Client: Which surface of the target does the binder cover? The target is an ATP-cone domain-containing protein from a Candidatus Aenigmatarchaeota archaeon, possibly just one domain of it, and the minibinder has 67 residues.

Target: MMAEKVKKRSGKREKFSRHKLLHSIHHAMHMAGISDIALEERIAGDVMNRLKKKKLVDTEDIRKTVCYALRKDNHHRVCDYYELVWLHAKPVRIKGVIKRDGRKEKFSPEKLFKSVQKTFKLAGTQDGLKLQKAMQDILSIIGKKYKNEYVSAENMKEIVGYVLVKRKLYGVARRYIQYRYM

Starting binder: SKEKKEELLEILKEAKKENPKNSKAIQKLIDYLENAKSDEEFNKAKVLILGIDLPDKSLDKVVKVMD

A model of the two together, with the target as the first chain:
């Protein structure tokens, strides 16, 4: 038993597909170097069970549920790759992020997505396709420029601001650039 | 475009007069924008402009010109 329909970023609705869910989890596991069909099926089953009472879910509900299930099962790296799969982005292979205090932490595509998404909301736009395209460009630049390196929070902020300007999202860019955190 | 570049420069020059505290930073940005030749340099200049501590009215004008 599963949710009946999925609301896509375009606003279109389609039938929920167990096969598409499994494929996306498999892809994330492959990016993490994991080959474990039983794990894929267990995670997909958990996700479908958690969503079964909803007639309509958006893709973000699916992402949040997949990431929750993966983190609960201690597969944090697969969750990070699932975020990239969900965004239709290429793998980002950087060493991590340097915080303002000099502390090094793991790169979280989800944290970056949430910060940009929040800024879209503050600017009064909920355009999921524009957000997805911006995220794809941001992640591509980070992955190319900082391959196997650390990226500072300030350099990440500069990349985000640049992509938003390049994509003519000036209201979003203004708010993001003036935001205190990246 | 050349027209948008000149409009942005006018806004920045006015902002320099009104904000002596930030005058040096605004002048550096005016210089950067005047010398920008590529789309990449123009986009970087726009990022720097949006990062300046200006009144919301000035930033609203900037955003409208950029559109």
């Amino acid at each position: 038993m599963m949710a009946e329909k999925v609301k896509k970023r375009s606003g279109k609705r389609e039938k929920f597909s167990r096969h598409k869910l499994l494929h996306s989890i498999h892809h994330a596991m492959h990016m993490a170097g994991i080959s474990d069909i039983a794990l894929e099926e267990r995670i997909a089953g958990d996700v479908m069970n958690r969503l079964k009472k909803k007639k309509l879910v958006d893709t973000e509900d699916i992402r949040k549920t997949v990431c929750y299930a993966l983190r609960k099962d201690n597969h944090h790296r697969v969750c990070d790759y699932y975020e990239l799969v969900w965004l239709h982005a290429k793998p980002v292979r950087i060493k991590g992020v340097i915080k303002r205090d000099g502390r090094k932490e793991k790169f979280s595509p989800e944290k970056l997505f949430k910060s940009v998404q929040k800024t879209f909301k503050l600017a009064g736009t909920q355009d999921g396709l524009k957000l997805q395209k911006a995220m794809q460009d941001i992640l591509s630049i980070i992955g190319k420029k900082y391959k196997n390196e650390y990226v500072s929070a300030e350099n990440m902020k500069e990349i985000v601001g640049y992509v938003l300007v390049k994509r003519k999202l000036y209201g979003v860019a203004r708010r993001y650039i003036q935001y205190r955190y990246m | 475009s050349k027209e948008k570049k000149e409009e942005l420069l006018e806004i920045l020059k006015e902002a320099k007069k009104e904000n002596p505290k930030n005058s040096k930073a605004i002048q550096k940005l005016i210089d950067y924008l005047e010398n920008a030749k590529s789309d990449e340099e123009f986009n970087k200049a726009k990022v720097l402009i949006l990062g300046i501590d200006l009144p919301d009215k000035s930033l609203d004008k900037v955003v409208k010109v950029m559109d």

Consultant: It covers a helical patch running from the target's Gly161 to Gln178, so residue numbers in that range always mean the target. The binder's helix 3 lies against Tyr162, Val165, Ala173 and Ile177, helix 4 meets Arg174, and both reach Tyr170. All the structures and outcomes here come from computation, and none has been checked by experiment.

Client: What does L50H+D67Y do? The binder's Leu50, in helix 3, rests against Ala173, Arg174 and Ile177, with a backbone hydrogen bond to Gln178. Asp67, at the tail, only grazes Lys168 and Tyr170.

Consultant: This design is expected to be a much weaker binder than the start. No reliable pose emerges, so there are no new contacts to read. Polar histidine may suit that largely nonpolar spot poorly, but either mutation could be responsible.

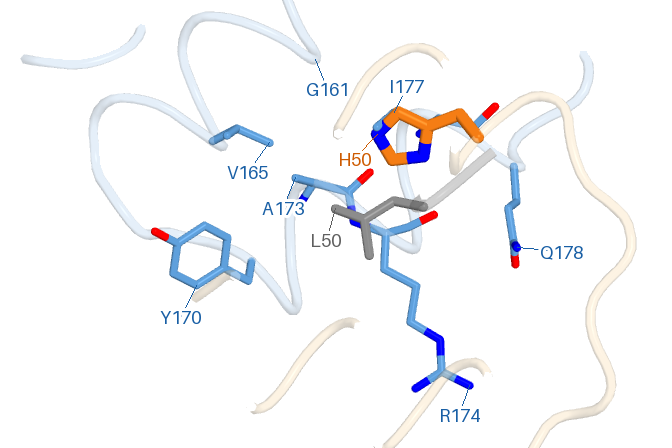
L50H laid onto the earlier design's pose near Ala173, Arg174 and Ile177, with the old side chain gray, the new one orange and target residues blue. Throughout, dashed lines are the polar contacts of just the one model drawn; some don't hold up in repeat predictions, and the text doesn't count them.

Client: And M66F? Met66 in the binder's helix 4 leans on Tyr170.

Consultant: It is predicted to be harmless, with no real gain. Phenylalanine keeps the contact and adds a backbone hydrogen bond to Tyr170. Either nonpolar side chain seems adequate, and methionine stays.

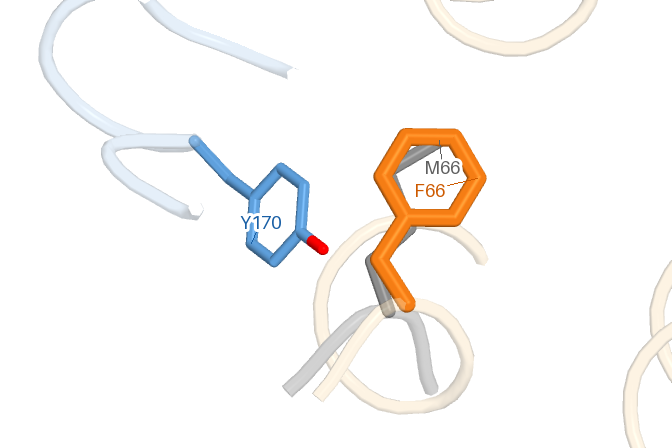
M66F beside the target's Tyr170.

Client: What about S23A, in helix 2? Ser23 has no lasting contact with the target.

Consultant: The modelled interaction is essentially unchanged. Alanine makes no steady contact either, which probably explains it. The start remains the running best.

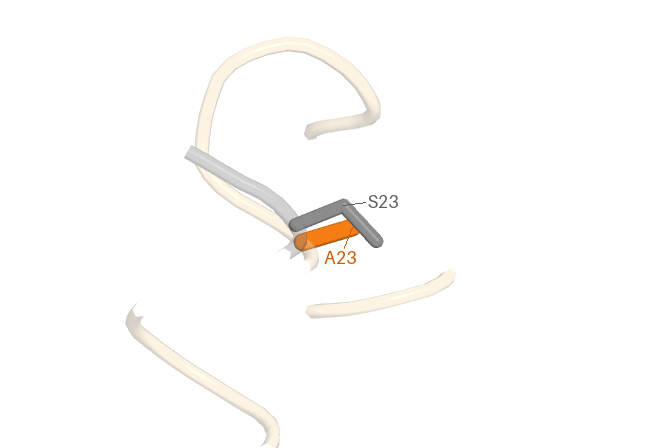
S23A, with no target residue close enough to draw.

Client: How does L50W fare, putting tryptophan where leucine meets Ala173, Arg174 and Ile177?

Consultant: It is predicted to weaken binding. Trp50 keeps Arg174 and the backbone bond to Gln178, but trades Ala173 and Ile177 for Val165 and Tyr170. The binder's Asn43 and Lys46 lose Val165, and Glu40 loses Tyr162, although salt bridges appear elsewhere. The large ring probably cannot settle where leucine does.

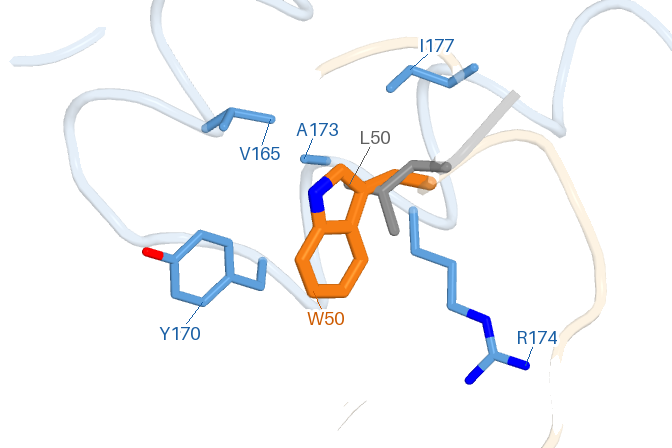
L50W among the target's Val165, Tyr170, Ala173, Arg174 and Ile177.

Client: And K46N+L50G? Besides removing the leucine side chain, it replaces Lys46 in helix 3, which touches Val165 and hydrogen-bonds to Tyr170.

Consultant: The pair is computed to be unfavorable. Asn46 only brushes Tyr162, and Gly50 hardly reaches leucine's former partners. The binder shifts, with helix 4 gaining contacts to Val165 and Tyr170 while Glu40 and Asn43 let go. Helix 3 likely has too little side chain left to hold its place, though I can't divide the blame.

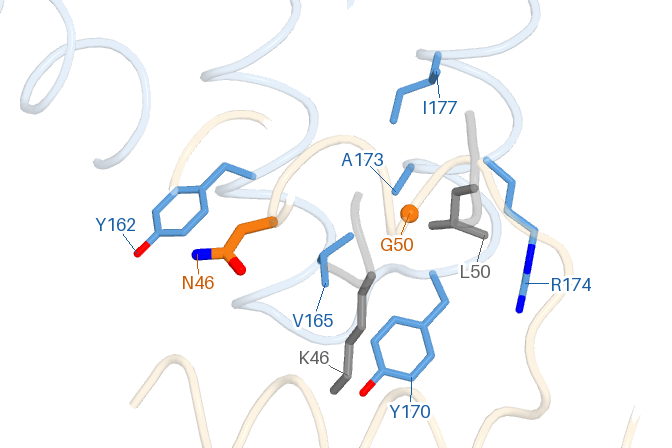
K46N+L50G near the target's Tyr162, Val165, Tyr170 and Ile177.

Client: What happens with E40K+D60A? Glu40 in helix 3 lies against Tyr162, and Asp60 in helix 4 forms a salt bridge with Arg174.

Consultant: The modelled interaction gets weaker. Lys40 still touches Tyr162, but Ala60 has no steady partner. The binder's Asp56 also loses its bridge to Arg174, and Leu50 loses Ile177. Lost charge pairing is a plausible cause, although the lysine may contribute.

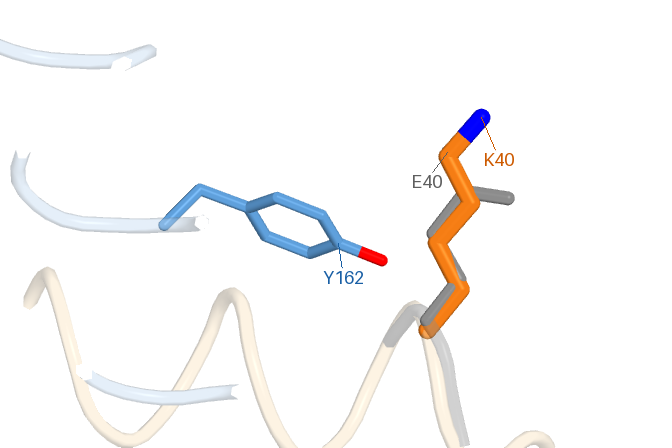
E40K beside the target's Tyr162.

Client: How about L50I+V63T? Leu50 has its contacts around Ile177, while Val63 in helix 4 just skims Tyr170, Gly171 and Arg174.

Consultant: This design is expected to be a weaker binder. Ile50 holds Ala173 and Arg174 and gains Val165 and Tyr170, but misses Ile177. Thr63 sits against Tyr170. Despite new hydrogen bonds elsewhere, Glu40, Asn43 and Lys46 lose packing. Isoleucine's branch near the backbone may seat helix 3 differently, but threonine's share is unknown.

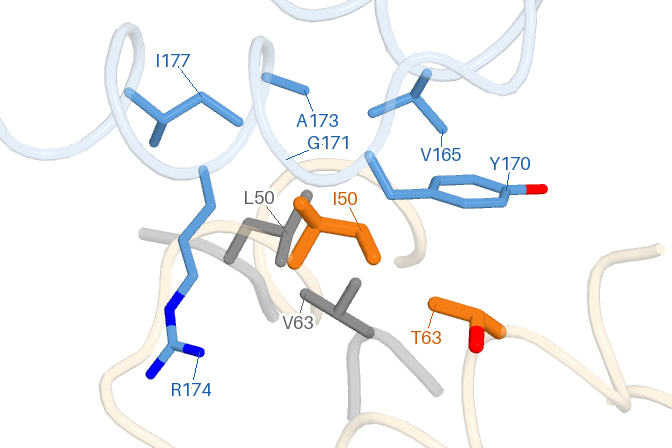
L50I+V63T near the target's Val165, Tyr170, Arg174 and Ile177.

Client: And D60Y alone, at the aspartate that pairs with Arg174?

Consultant: It is predicted to be very harmful, and the binder has no dependable pose. Tyrosine removes a negative charge and adds bulk, and either could matter. Together with the Ala60 design, this suggests that Arg174 favors an acidic partner here. The running best is still the start.

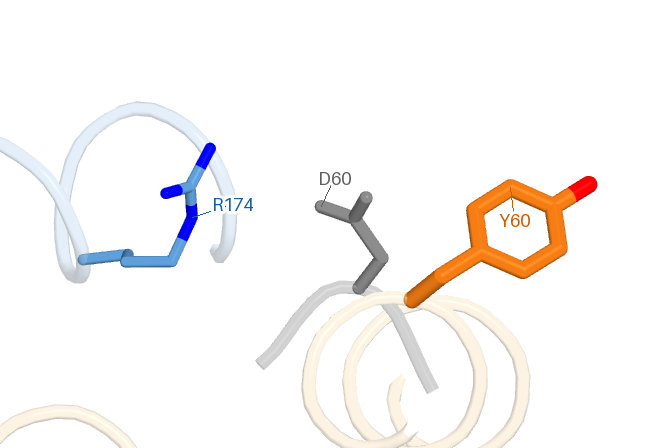
D60Y beside the target's Arg174.

Client: What does N43I do? Asn43 in helix 3 rests on Tyr162 and Val165.

Consultant: It is predicted to strengthen binding, and this design becomes the running best. Ile43 keeps both contacts and adds Lys166, while the binder's Val47 gives up Tyr162. An aromatic ring, a valine and the hydrocarbon stem of a lysine form a greasy surface, which probably suits isoleucine better than a polar amide.

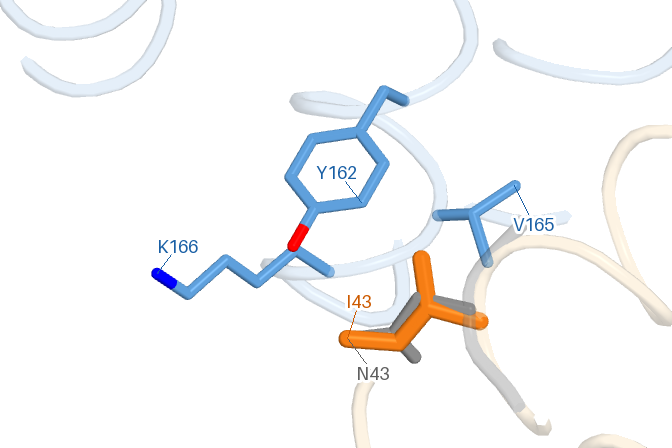
N43I against the target's Tyr162, Val165 and Lys166.

Client: On that background, what about D53N? Asp53 sits in a binder loop, with no regular target partner.

Consultant: The mutation is computed to be neutral. Asn53 finds no partner either, so this charge seems to matter little. Aspartate stays.

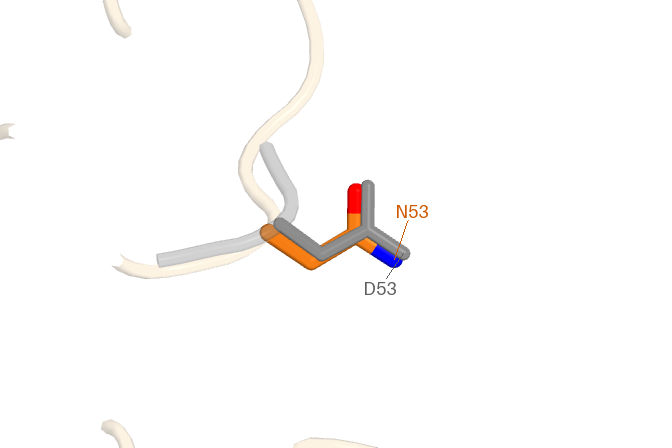
D53N, with no target residue near enough to show.

Client: And L29V? Leu29 is in helix 2, also without lasting target contact.

Consultant: The modelled interaction gets stronger, so the running best now carries N43I+L29V. Val29 makes no steady contact with the target, and the contacts don't explain the gain. A change in the binder's own packing is possible, but that is a guess.

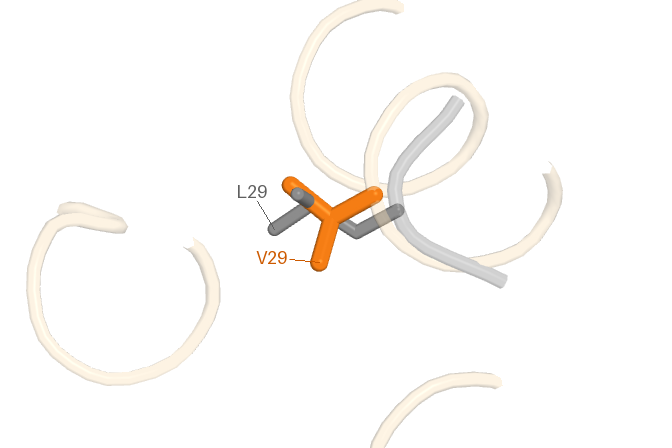
L29V, with no target residue within drawing range.

Client: What does M66F do in this running best, where Met66 still lies against Tyr170?

Consultant: Once more it is predicted to be harmless without being helpful. Phe66 touches Tyr170, this time without the backbone hydrogen bond. The ring appears to offer no advantage, so methionine is kept.

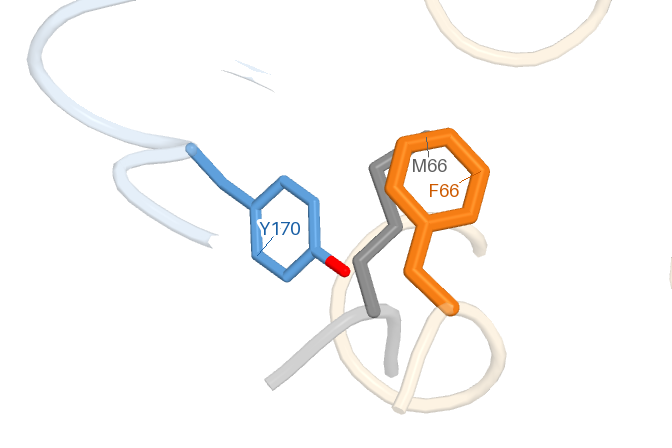
M66F next to the target's Tyr170.

Client: How does I43Y+L59H fare? Ile43 covers Tyr162, Val165 and Lys166, and Leu59 in helix 4 lies along Arg174.

Consultant: The pair is predicted to weaken binding greatly. Tyr43 keeps Tyr162 and Lys166 but loses Val165, while His59 still meets Arg174. The binder's Leu50 comes off Ala173 and Ile177, though Val47 picks up the latter, and Lys46 loses its hydrogen bond to Tyr170. The rings may disturb how the helices sit, but neither can be singled out.

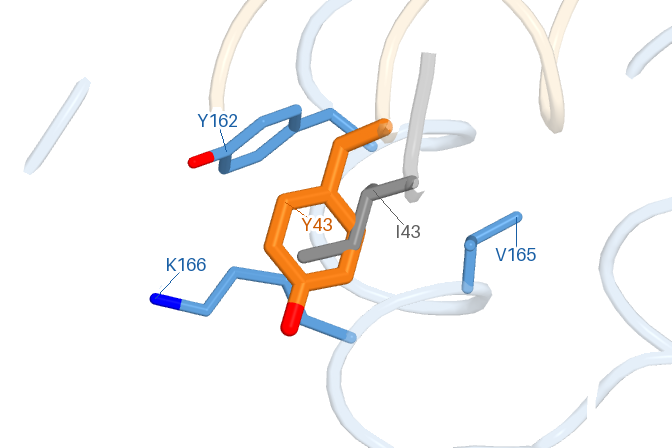
I43Y near the target's Tyr162, Val165 and Lys166.

Client: What about L50V, shortening the side chain that touches Ala173, Arg174 and Ile177?

Consultant: It is computed to be unfavorable. Val50 contacts Tyr170 and Arg174, with its backbone now bonded to Arg174, and leaves Ala173 and Ile177. Backbone bonds form elsewhere, but Ile43 loses Val165 and Asp56 loses its salt bridge. Valine probably lacks the reach to fill leucine's place.

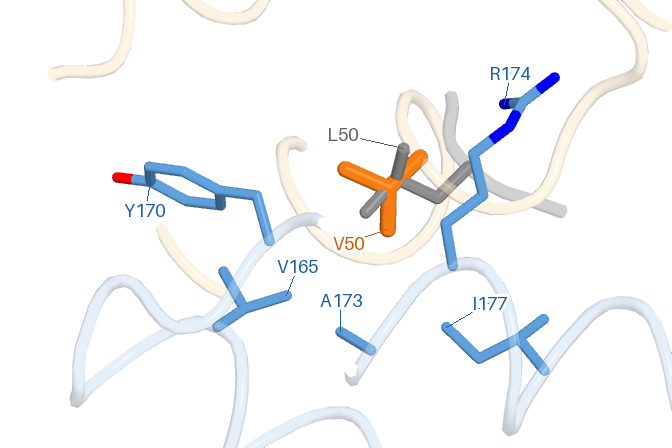
L50V among the target's Tyr170, Ala173, Arg174 and Ile177.

Client: And L50I by itself, bringing a side chain of leucine's size to those same partners?

Consultant: This design is expected to be a weaker binder than the running best. Ile50 touches Tyr170, Ala173 and Arg174, and its backbone bonds to Arg174, but it again misses Ile177. The bonds from the binder's Lys46 to Tyr170, Ile52 to Gln178 and Asp56 to Arg174 disappear. Since size and greasiness match, shape is the likely difference.

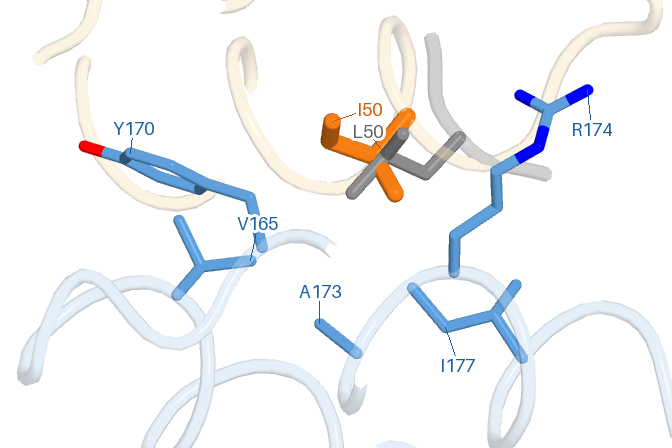
L50I near the target's Tyr170, Ala173, Arg174 and Ile177.

Client: What happens with K46E+V63E? In the running best, Lys46 touches Val165 and Tyr170 and hydrogen-bonds to that tyrosine, which Val63 also contacts.

Consultant: The pair is predicted to be helpful, and both mutations join the running best. Glu46 keeps only Val165, while the binder's Lys4 now hydrogen-bonds to Tyr170. Glu63 lies against Tyr170 and forms a salt bridge with Arg174. Added negative charge plausibly suits this basic patch, though neither mutation can take the credit alone.

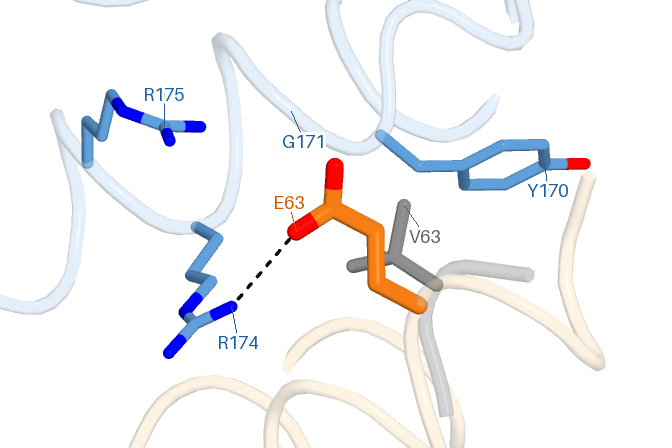
V63E near the target's Tyr170, Gly171, Arg174 and Arg175.

Client: And I43D+E63V? Ile43 sits on Tyr162, Val165 and Lys166, while Glu63 has Tyr170 and the bridge to Arg174.

Consultant: The modelled interaction gets much weaker. Asp43 scarcely reaches any of isoleucine's partners, and Glu40 loses Tyr162. Val63 touches Arg174 but cannot pair with its charge. A short, charged side chain on a greasy surface and a lost salt bridge could both contribute, so the design doesn't isolate either.

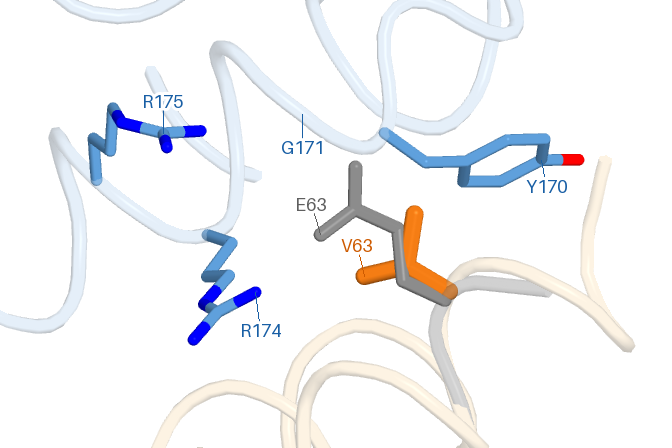
E63V near the target's Tyr170, Gly171, Arg174 and Arg175.

Client: What does L50A do? Leu50 still holds Ala173, Arg174 and Ile177, with its backbone bonded to Gln178.

Consultant: It is predicted to be harmful. Ala50 touches Tyr170 and Arg174 and makes backbone bonds to Tyr170 and Gln178, but loses Ala173 and Ile177. The binder's Asp56 and Leu59 also release Arg174, and Lys4 releases Tyr170. A methyl group is probably too small to replace leucine's packing.

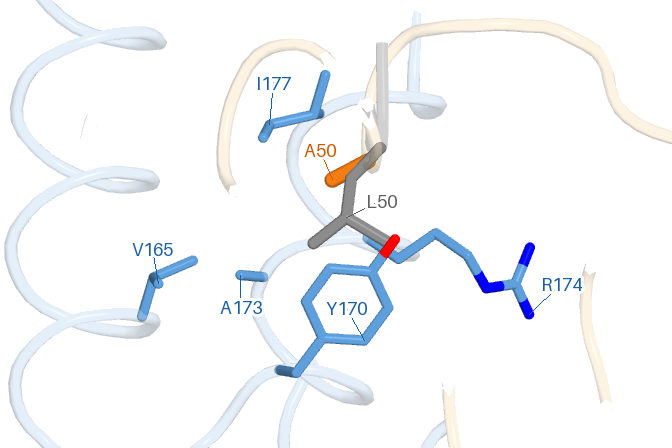
L50A among the target's Tyr170, Ala173, Arg174 and Ile177.

Client: Which design is best overall?

Consultant: The one carrying L29V+N43I+K46E+V63E. It is expected to be a much stronger binder than the start, and its interface is predicted with confidence.

Final binder: SKEKKEELLEILKEAKKENPKNSKAIQKVIDYLENAKSDEEFIKAEVLILGIDLPDKSLDKVEKVMD

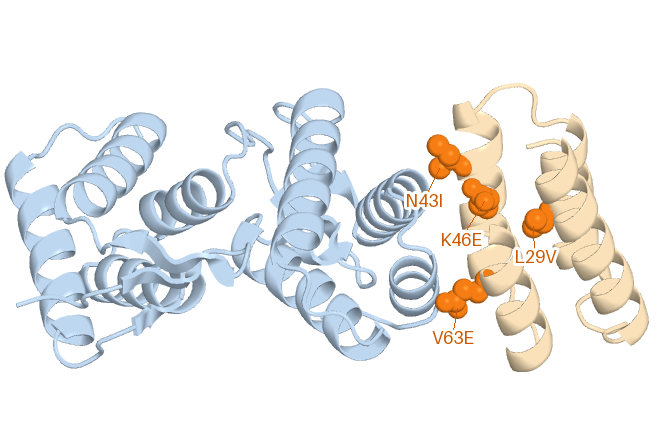
The whole final complex, with the target pale blue, the binder pale orange and the side chains that differ from the start as orange spheres.

Client: So what does this target want from a binder?

Consultant: The predictions favor leucine at binder position 50, against Ala173, Arg174 and Ile177. Every replacement with a readable pose loses firm contact with Ile177. They also favor a branched, nonpolar side chain at 43, with isoleucine covering Tyr162, Val165 and Lys166.

Around the target's Arg174, they favor acidic residues, Asp56, Asp60 and Glu63, with Leu59 alongside. The support for Glu63 comes from paired mutations, as does that for Glu46. Against Tyr170, methionine and phenylalanine serve about equally at 66. Away from the interface, valine is preferred to leucine at 29, for unclear reasons.

The predictions argue against making position 50 larger, smaller or differently branched, and against giving up the acid at 60. More tentatively, since these come with other mutations, they discourage aspartate or tyrosine at 43 and histidine at 59.